Scientist: The target is a STAS/SEC14 domain-containing protein from an unclassified Pelagibacterium: MLEFSQVRGNVAVVKASGQITGDDIDRIVADTESLLSEYEEIGLVADMTGLESMTAEAIAKDFASQFKFLGDWKRFPKAAVIAEPGWFEGLARTMGAILPQIEVRTFAPEEREQALEFASGVKADRIKG

The starting minibinder is: QPVPMNIFAAIEVYAVYRSAKKLLKELLGDELSDEEISERALEVAAEVYEDHAKILREYLENQ

Colleague: All structures and binding outcomes here are computed predictions, with nothing measured.

Scientist: How does a binder mutant with P4Q, A10T, Y14F and R18Y compare with the start, our reference?

Colleague: Pro4 touches target Glu103, and Ala10 makes only faint contact. Tyr14 lies against target Met48 and Trp87 and hydrogen-bonds to the backbone of target Glu84, with which Arg18 forms a salt bridge. The mutant scores below the reference. The binder shifts, and although Phe14 keeps nonpolar contacts, both polar links disappear, which may explain the drop.

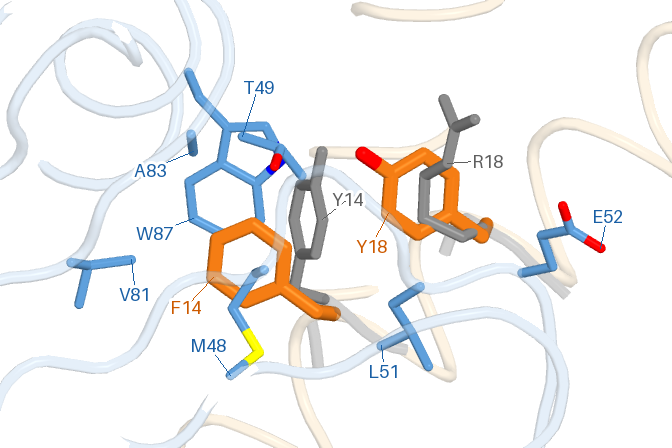
Y14F and R18Y near target Met48, Leu51 and Trp87, with old side chains gray, new ones orange and target residues blue. Each close-up shows one of several predicted models, with close polar atoms joined by dashes; the text follows the consensus of the predictions, so the two can differ.

Scientist: What about S19T?

Colleague: Ser19, in the binder's first helix, touches target Ser53 and hydrogen-bonds to the backbone of target Met54. This mutant comes out ahead in the prediction and becomes the reference. Threonine keeps both interactions; its extra methyl may fit the loop more snugly, though the contacts show no clear cause.

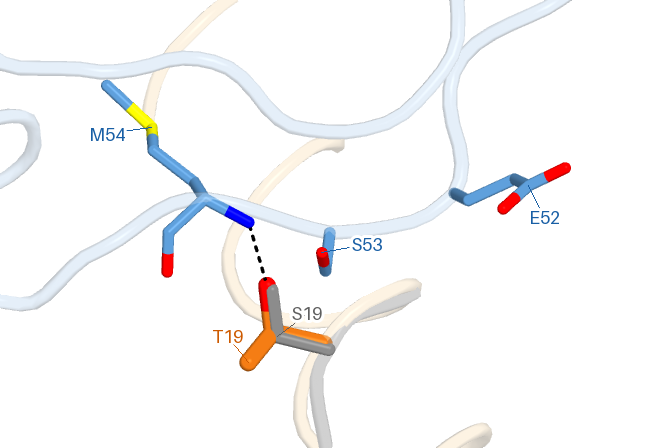
S19T beside target Glu52, Ser53 and Met54.

Scientist: And M5E, R18L, E50R and I55V together?

Colleague: Met5, in the binder's opening loop, meets target Phe88 and Ile102, and Arg18 pairs with target Glu84. On the second helix, Glu50 touches target Met95, and Ile55 target Phe63 and Phe67. The combination scores below the reference. Glu5 brings a charge beside target Ile102 and Val104, and Leu18 cannot form the salt bridge. Either could be costly.

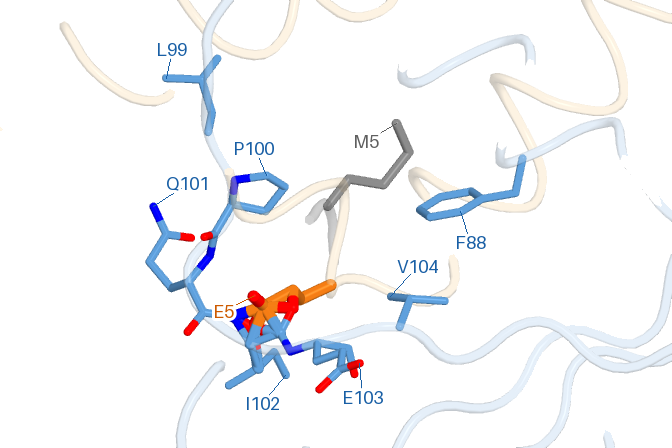
M5E near target Phe88, Ile102 and Val104.

Scientist: What does V3P do?

Colleague: Val3, in the opening loop, has no consistent partner. The mutant scores about level, so the reference stays. Pro3 only grazes target Leu70, probably too lightly to matter.

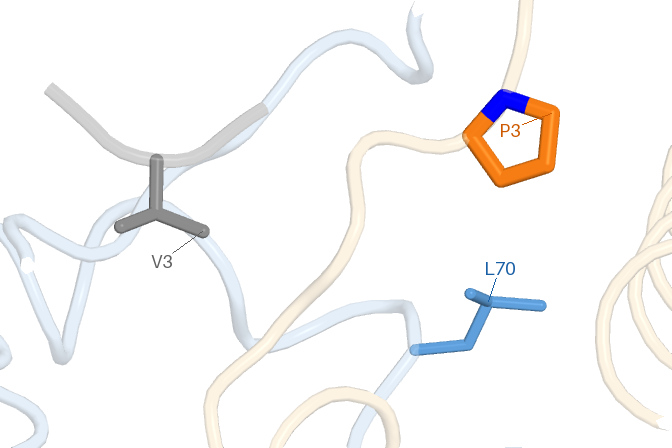
V3P near target Leu70, with the old binder overlaid on the new pose.

Scientist: How about Q1R, F8Y, I11R and Y14L?

Colleague: Gln1 makes no lasting contact. Along the first helix, Phe8 meets target Phe69 and Phe76, Ile11 target Ala46 and Met48, and Tyr14 a target patch including Trp87. This mutant falls far behind in the prediction, and its position on the target is uncertain. Charged arginine in Ile11's nonpolar site is one plausible cause.

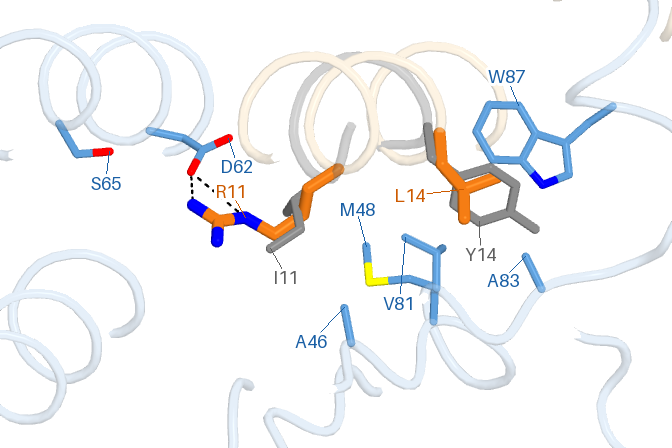
Y14L and I11R with target Ala46, Met48 and Trp87.

Scientist: What happens with V16P?

Colleague: Val16 rests against target Ile59. The replacement scores far below the reference. Pro16 has no stable contact, and the binder's Ile7, Ile11 and Thr19 lose partners too. Proline lacks the backbone hydrogen a helix needs, so it probably distorts the first helix.

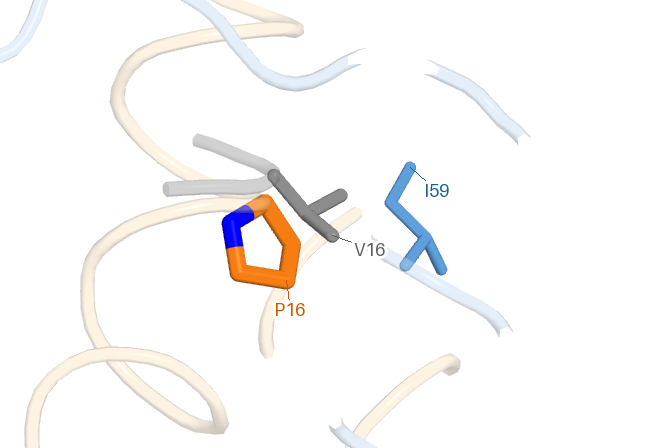
V16P beside target Ile59.

Scientist: And P4D, F8Y, Y17Q and E43L?

Colleague: Pro4 skims target Gln101, Phe8 meets target Phe69, Tyr17 hydrogen-bonds to target Glu84, and Glu43 touches target Thr94. The prediction puts this mutant far behind. Tyr8 gains a hydrogen bond to target Thr32, but Gln17 loses contact and Leu43 nearly does. Those losses, or a hydroxyl in largely nonpolar surroundings, may be responsible.

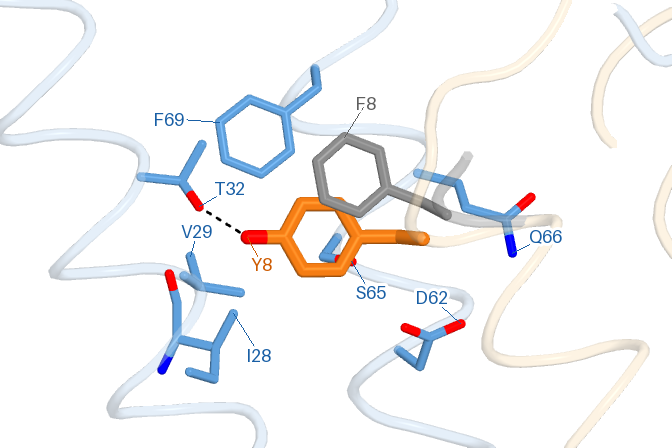
F8Y among target Ile28, Thr32 and Phe69.

Scientist: What of P2I, M5F, N6A and L42A?

Colleague: Pro2 has no regular partner, and Asn6 brushes target Val104. Met5 meets target Phe88 and Ile102, and Leu42, on the second helix, target Gly90 and Leu91. Together they score far below the reference. Phe5 loses target Phe88 and Ala42 loses target Gly90, suggesting a poorer nonpolar fit, though no replacement can be singled out.

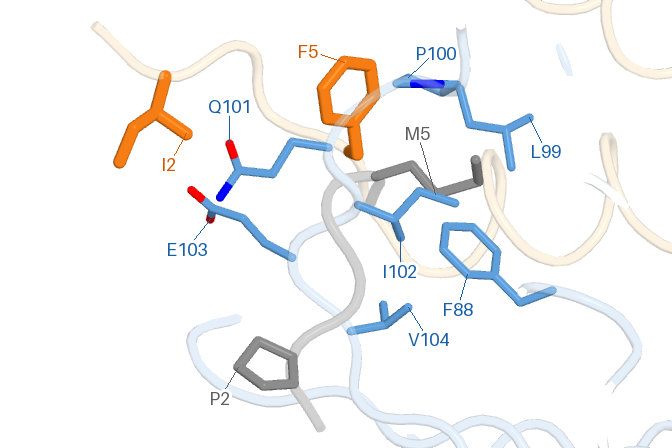
M5F and P2I with target Phe88, Gln101 and Ile102.

Scientist: Suppose the replacements are N6E, A10K, E12A and E43D?

Colleague: Asn6 and Ala10 touch the target lightly, Glu12 hydrogen-bonds to target Gln66, and Glu43 meets target Thr94. This mutant comes out far behind in the prediction. Lys10 reaches target Phe88 and Val104, while Ala12 loses the bond to target Gln66. That loss, or a long charged chain among nonpolar residues, may outweigh the added contacts.

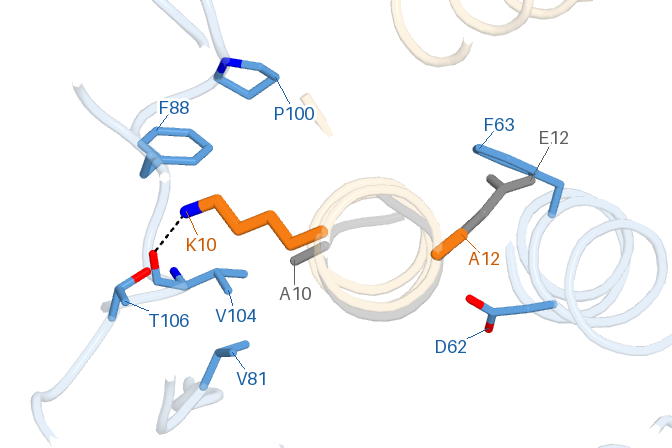
A10K and E12A near target Asp62, Phe63, Phe88 and Val104.

Scientist: How do V3P, A15G, R18K and E50M fare?

Colleague: Val3 lacks a regular partner, Ala15 touches target Met54, Arg18 pairs with target Glu84, and Glu50 lies against target Met95. The mutant scores above the reference, and all four carry forward. Pro3 meets target Trp73 and Glu103, Gly15 makes little contact, and Lys18 preserves the salt bridge. Met50 reaches target Leu99 and Pro100, a nonpolar patch that plausibly suits methionine, but the credit belongs to the set.

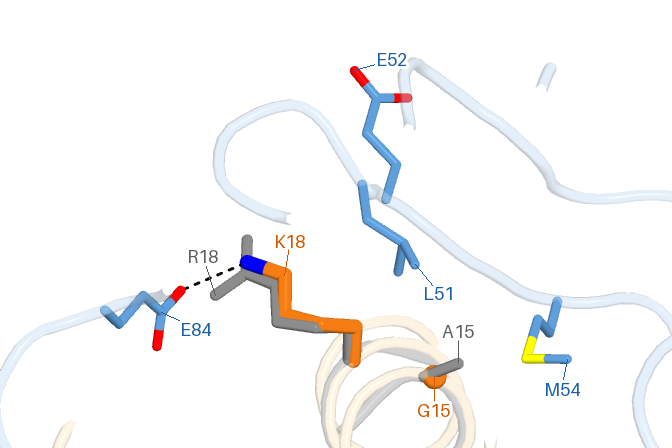
R18K and A15G near target Leu51, Met54 and Glu84.

Scientist: What about N6D?

Colleague: Asn6 lightly touches target Gln66, Phe69, Ile102 and Val104. The prediction is essentially unchanged, and the reference keeps asparagine. Asp6 is similar in size and also makes only glancing contact, which may be why its charge is tolerated.

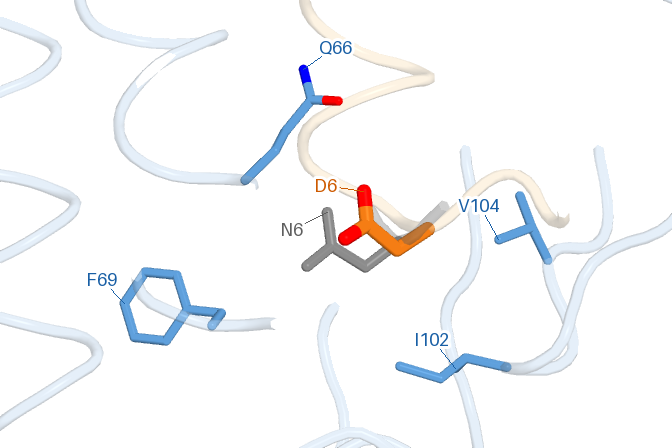
N6D near target Gln66, Phe69, Ile102 and Val104.

Scientist: And M5L, A10E, E12Y and Y49N?

Colleague: Met5 forms a backbone hydrogen bond with target Glu103, Ala10 grazes target Val81, and Glu12 bonds to target Gln66. Tyr49, on the second helix, covers target Leu99 and Pro100. This mutant lands behind in the prediction. The binder shifts, both hydrogen bonds vanish, Asn49 leaves that patch, and Glu10 puts a charge against target Val81. Any of these could contribute.

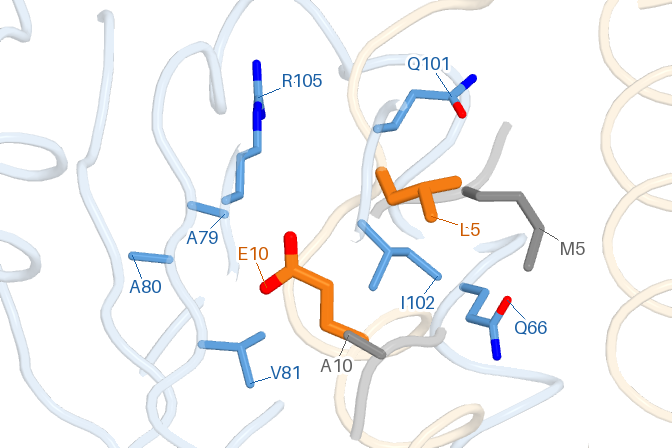
M5L and A10E near target Val81, Gln101 and Ile102.

Scientist: What does H52R do?

Colleague: His52, on the second helix, leans on target Phe63. The mutant scores above the reference and takes its place. Arg52 keeps that contact, and binder Glu12 gains a backbone hydrogen bond to target Asp62. Arginine's positive charge may suit the aromatic ring, though that is an inference.

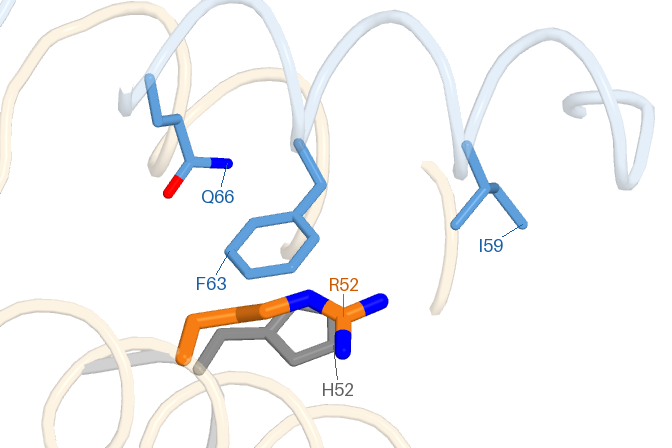
H52R near target Ile59, Phe63 and Gln66.

Scientist: How about N6W?

Colleague: Asn6 still only brushes target residues such as Phe69 and Val104. Tryptophan scores below it. Trp6 reaches target Phe69, Trp73 and Phe76, but binder Phe8 loses target Thr32, and binder Lys21 its salt bridge to target Glu84. Since aspartate is tolerated here, bulk probably disturbs the fit.

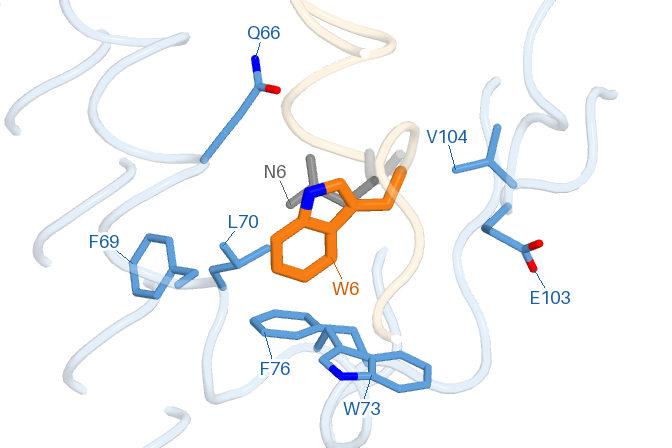
N6W among target Phe69, Trp73 and Phe76.

Scientist: And L60A?

Colleague: Leu60, near the second helix's end, contacts target Leu70. The two designs roughly tie in the prediction, so leucine stays. Ala60 hardly reaches that residue, suggesting the contact contributes little.

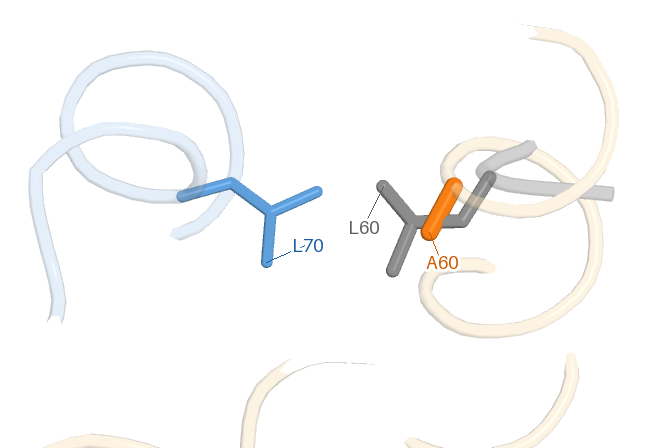
L60A beside target Leu70.

Scientist: What happens with Y49I?

Colleague: Tyr49 spans target Phe88, Leu99, Pro100 and Ile102, hydrogen-bonding to that proline's backbone. The mutant comes out behind in the prediction. Ile49 retains only target Pro100 and Ile102, without the hydrogen bond, so tyrosine's reach and hydroxyl may both matter.

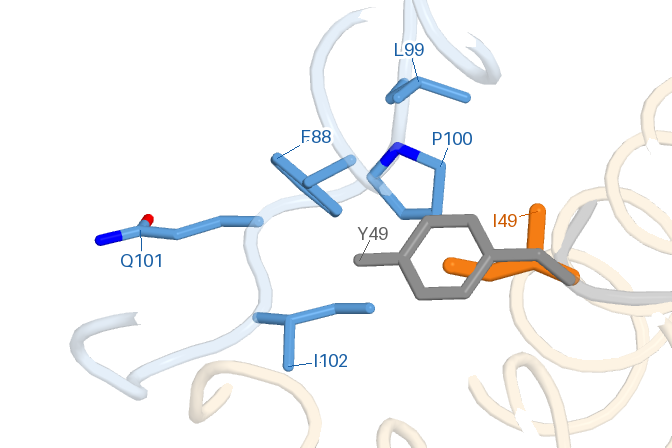
Y49I against target Phe88, Leu99, Pro100 and Ile102.

Scientist: What of E12Q?

Colleague: Glu12 touches target Ile59 and hydrogen-bonds to target Gln66, close to the like charge of target Asp62. The replacement scores far below the reference. Gln12 keeps both interactions and removes the apparent repulsion, so local contacts don't explain this. Elsewhere, the binder's Pro3 and Ala10 lose contacts, hinting at a wider change.

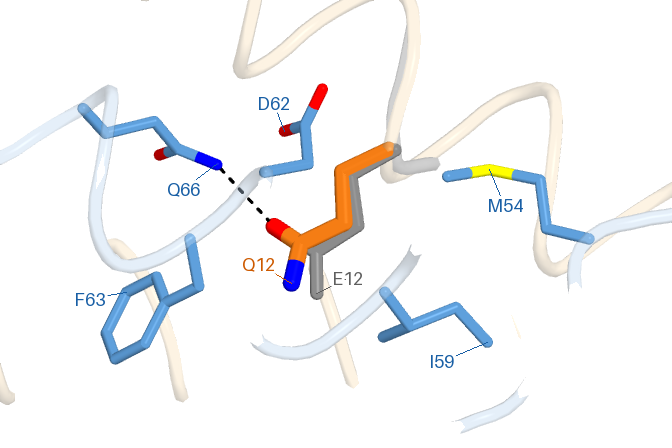
E12Q near target Ile59, Asp62 and Gln66.

Scientist: How do F8L, I11V, L42A and A45L fare?

Colleague: Phe8 meets target Thr32 and Phe69, Ile11 target Ala46 and Met48, and Leu42 target Gly90 and Thr94, while Ala45 skims target Leu91. The prediction places this mutant far behind. Leu45 engages target Leu91, but Leu8 loses target Thr32, Val11 switches to target Met54, and Ala42 makes little contact. Shrinking these nonpolar side chains probably leaves the interface underfilled.

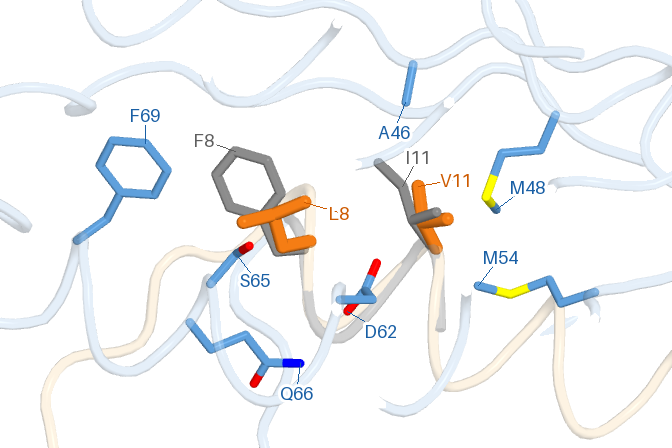
F8L and I11V near target Ala46, Met48, Met54 and Phe69.

Scientist: And F8K?

Colleague: Phe8 holds its ring against target Thr32 and Phe69. Lysine scores far below it. Lys8 instead forms a salt bridge with target Asp62 and a hydrogen bond to target Ser65. These apparently cannot make up for the ring's nonpolar packing.

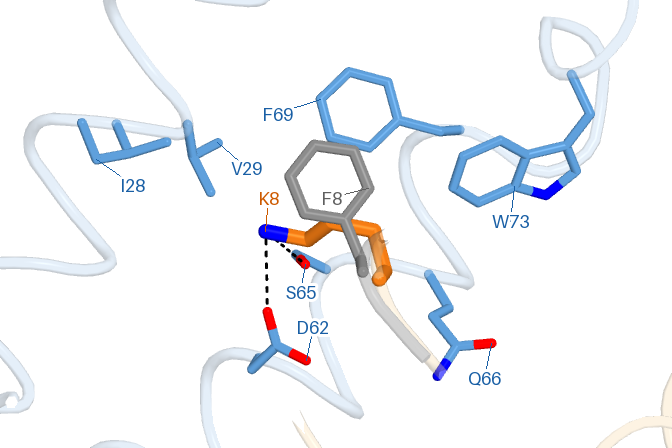
F8K near target Asp62, Ser65 and Phe69.

Scientist: Which design is best overall?

Colleague: The one carrying V3P, A15G, R18K, S19T, E50M and H52R scores far above the start, with a confidently predicted interface: QPPPMNIFAAIEVYGVYKTAKKLLKELLGDELSDEEISERALEVAAEVYMDRAKILREYLENQ

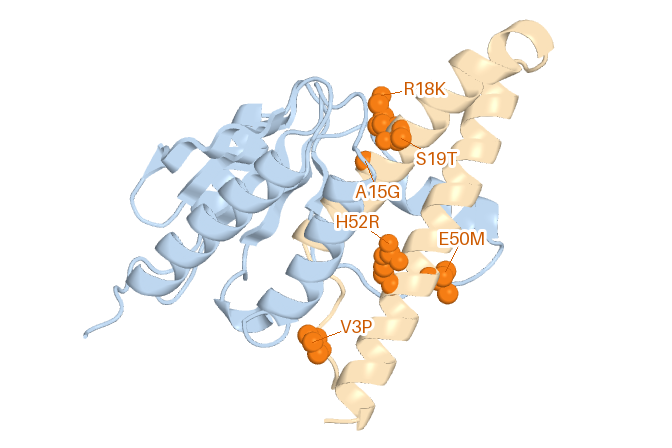
The final complex, with the target pale blue, the binder pale orange and side chains that differ from the start as orange spheres.

Scientist: So what does this target want from a binder?

Colleague: The predictions favor two helices with closely fitted nonpolar side chains and specific polar links. Single replacements support the binder's aromatic Phe8 and Tyr49, acidic Glu12, small polar Thr19 and positive Arg52. Contacts and combined replacements suggest, less firmly, keeping nonpolar Met5, Ile7, Ile11, Leu42 and Met50, a small residue at 10, and Tyr14, Tyr17 and a positive residue at 18 around target Glu84.

The predictions disfavor proline at binder position 16, lysine at 8, bulk at 6 and neutralizing Glu12. Additional contacts are not enough: several mutants gain them while disturbing the existing fit, and score below the reference.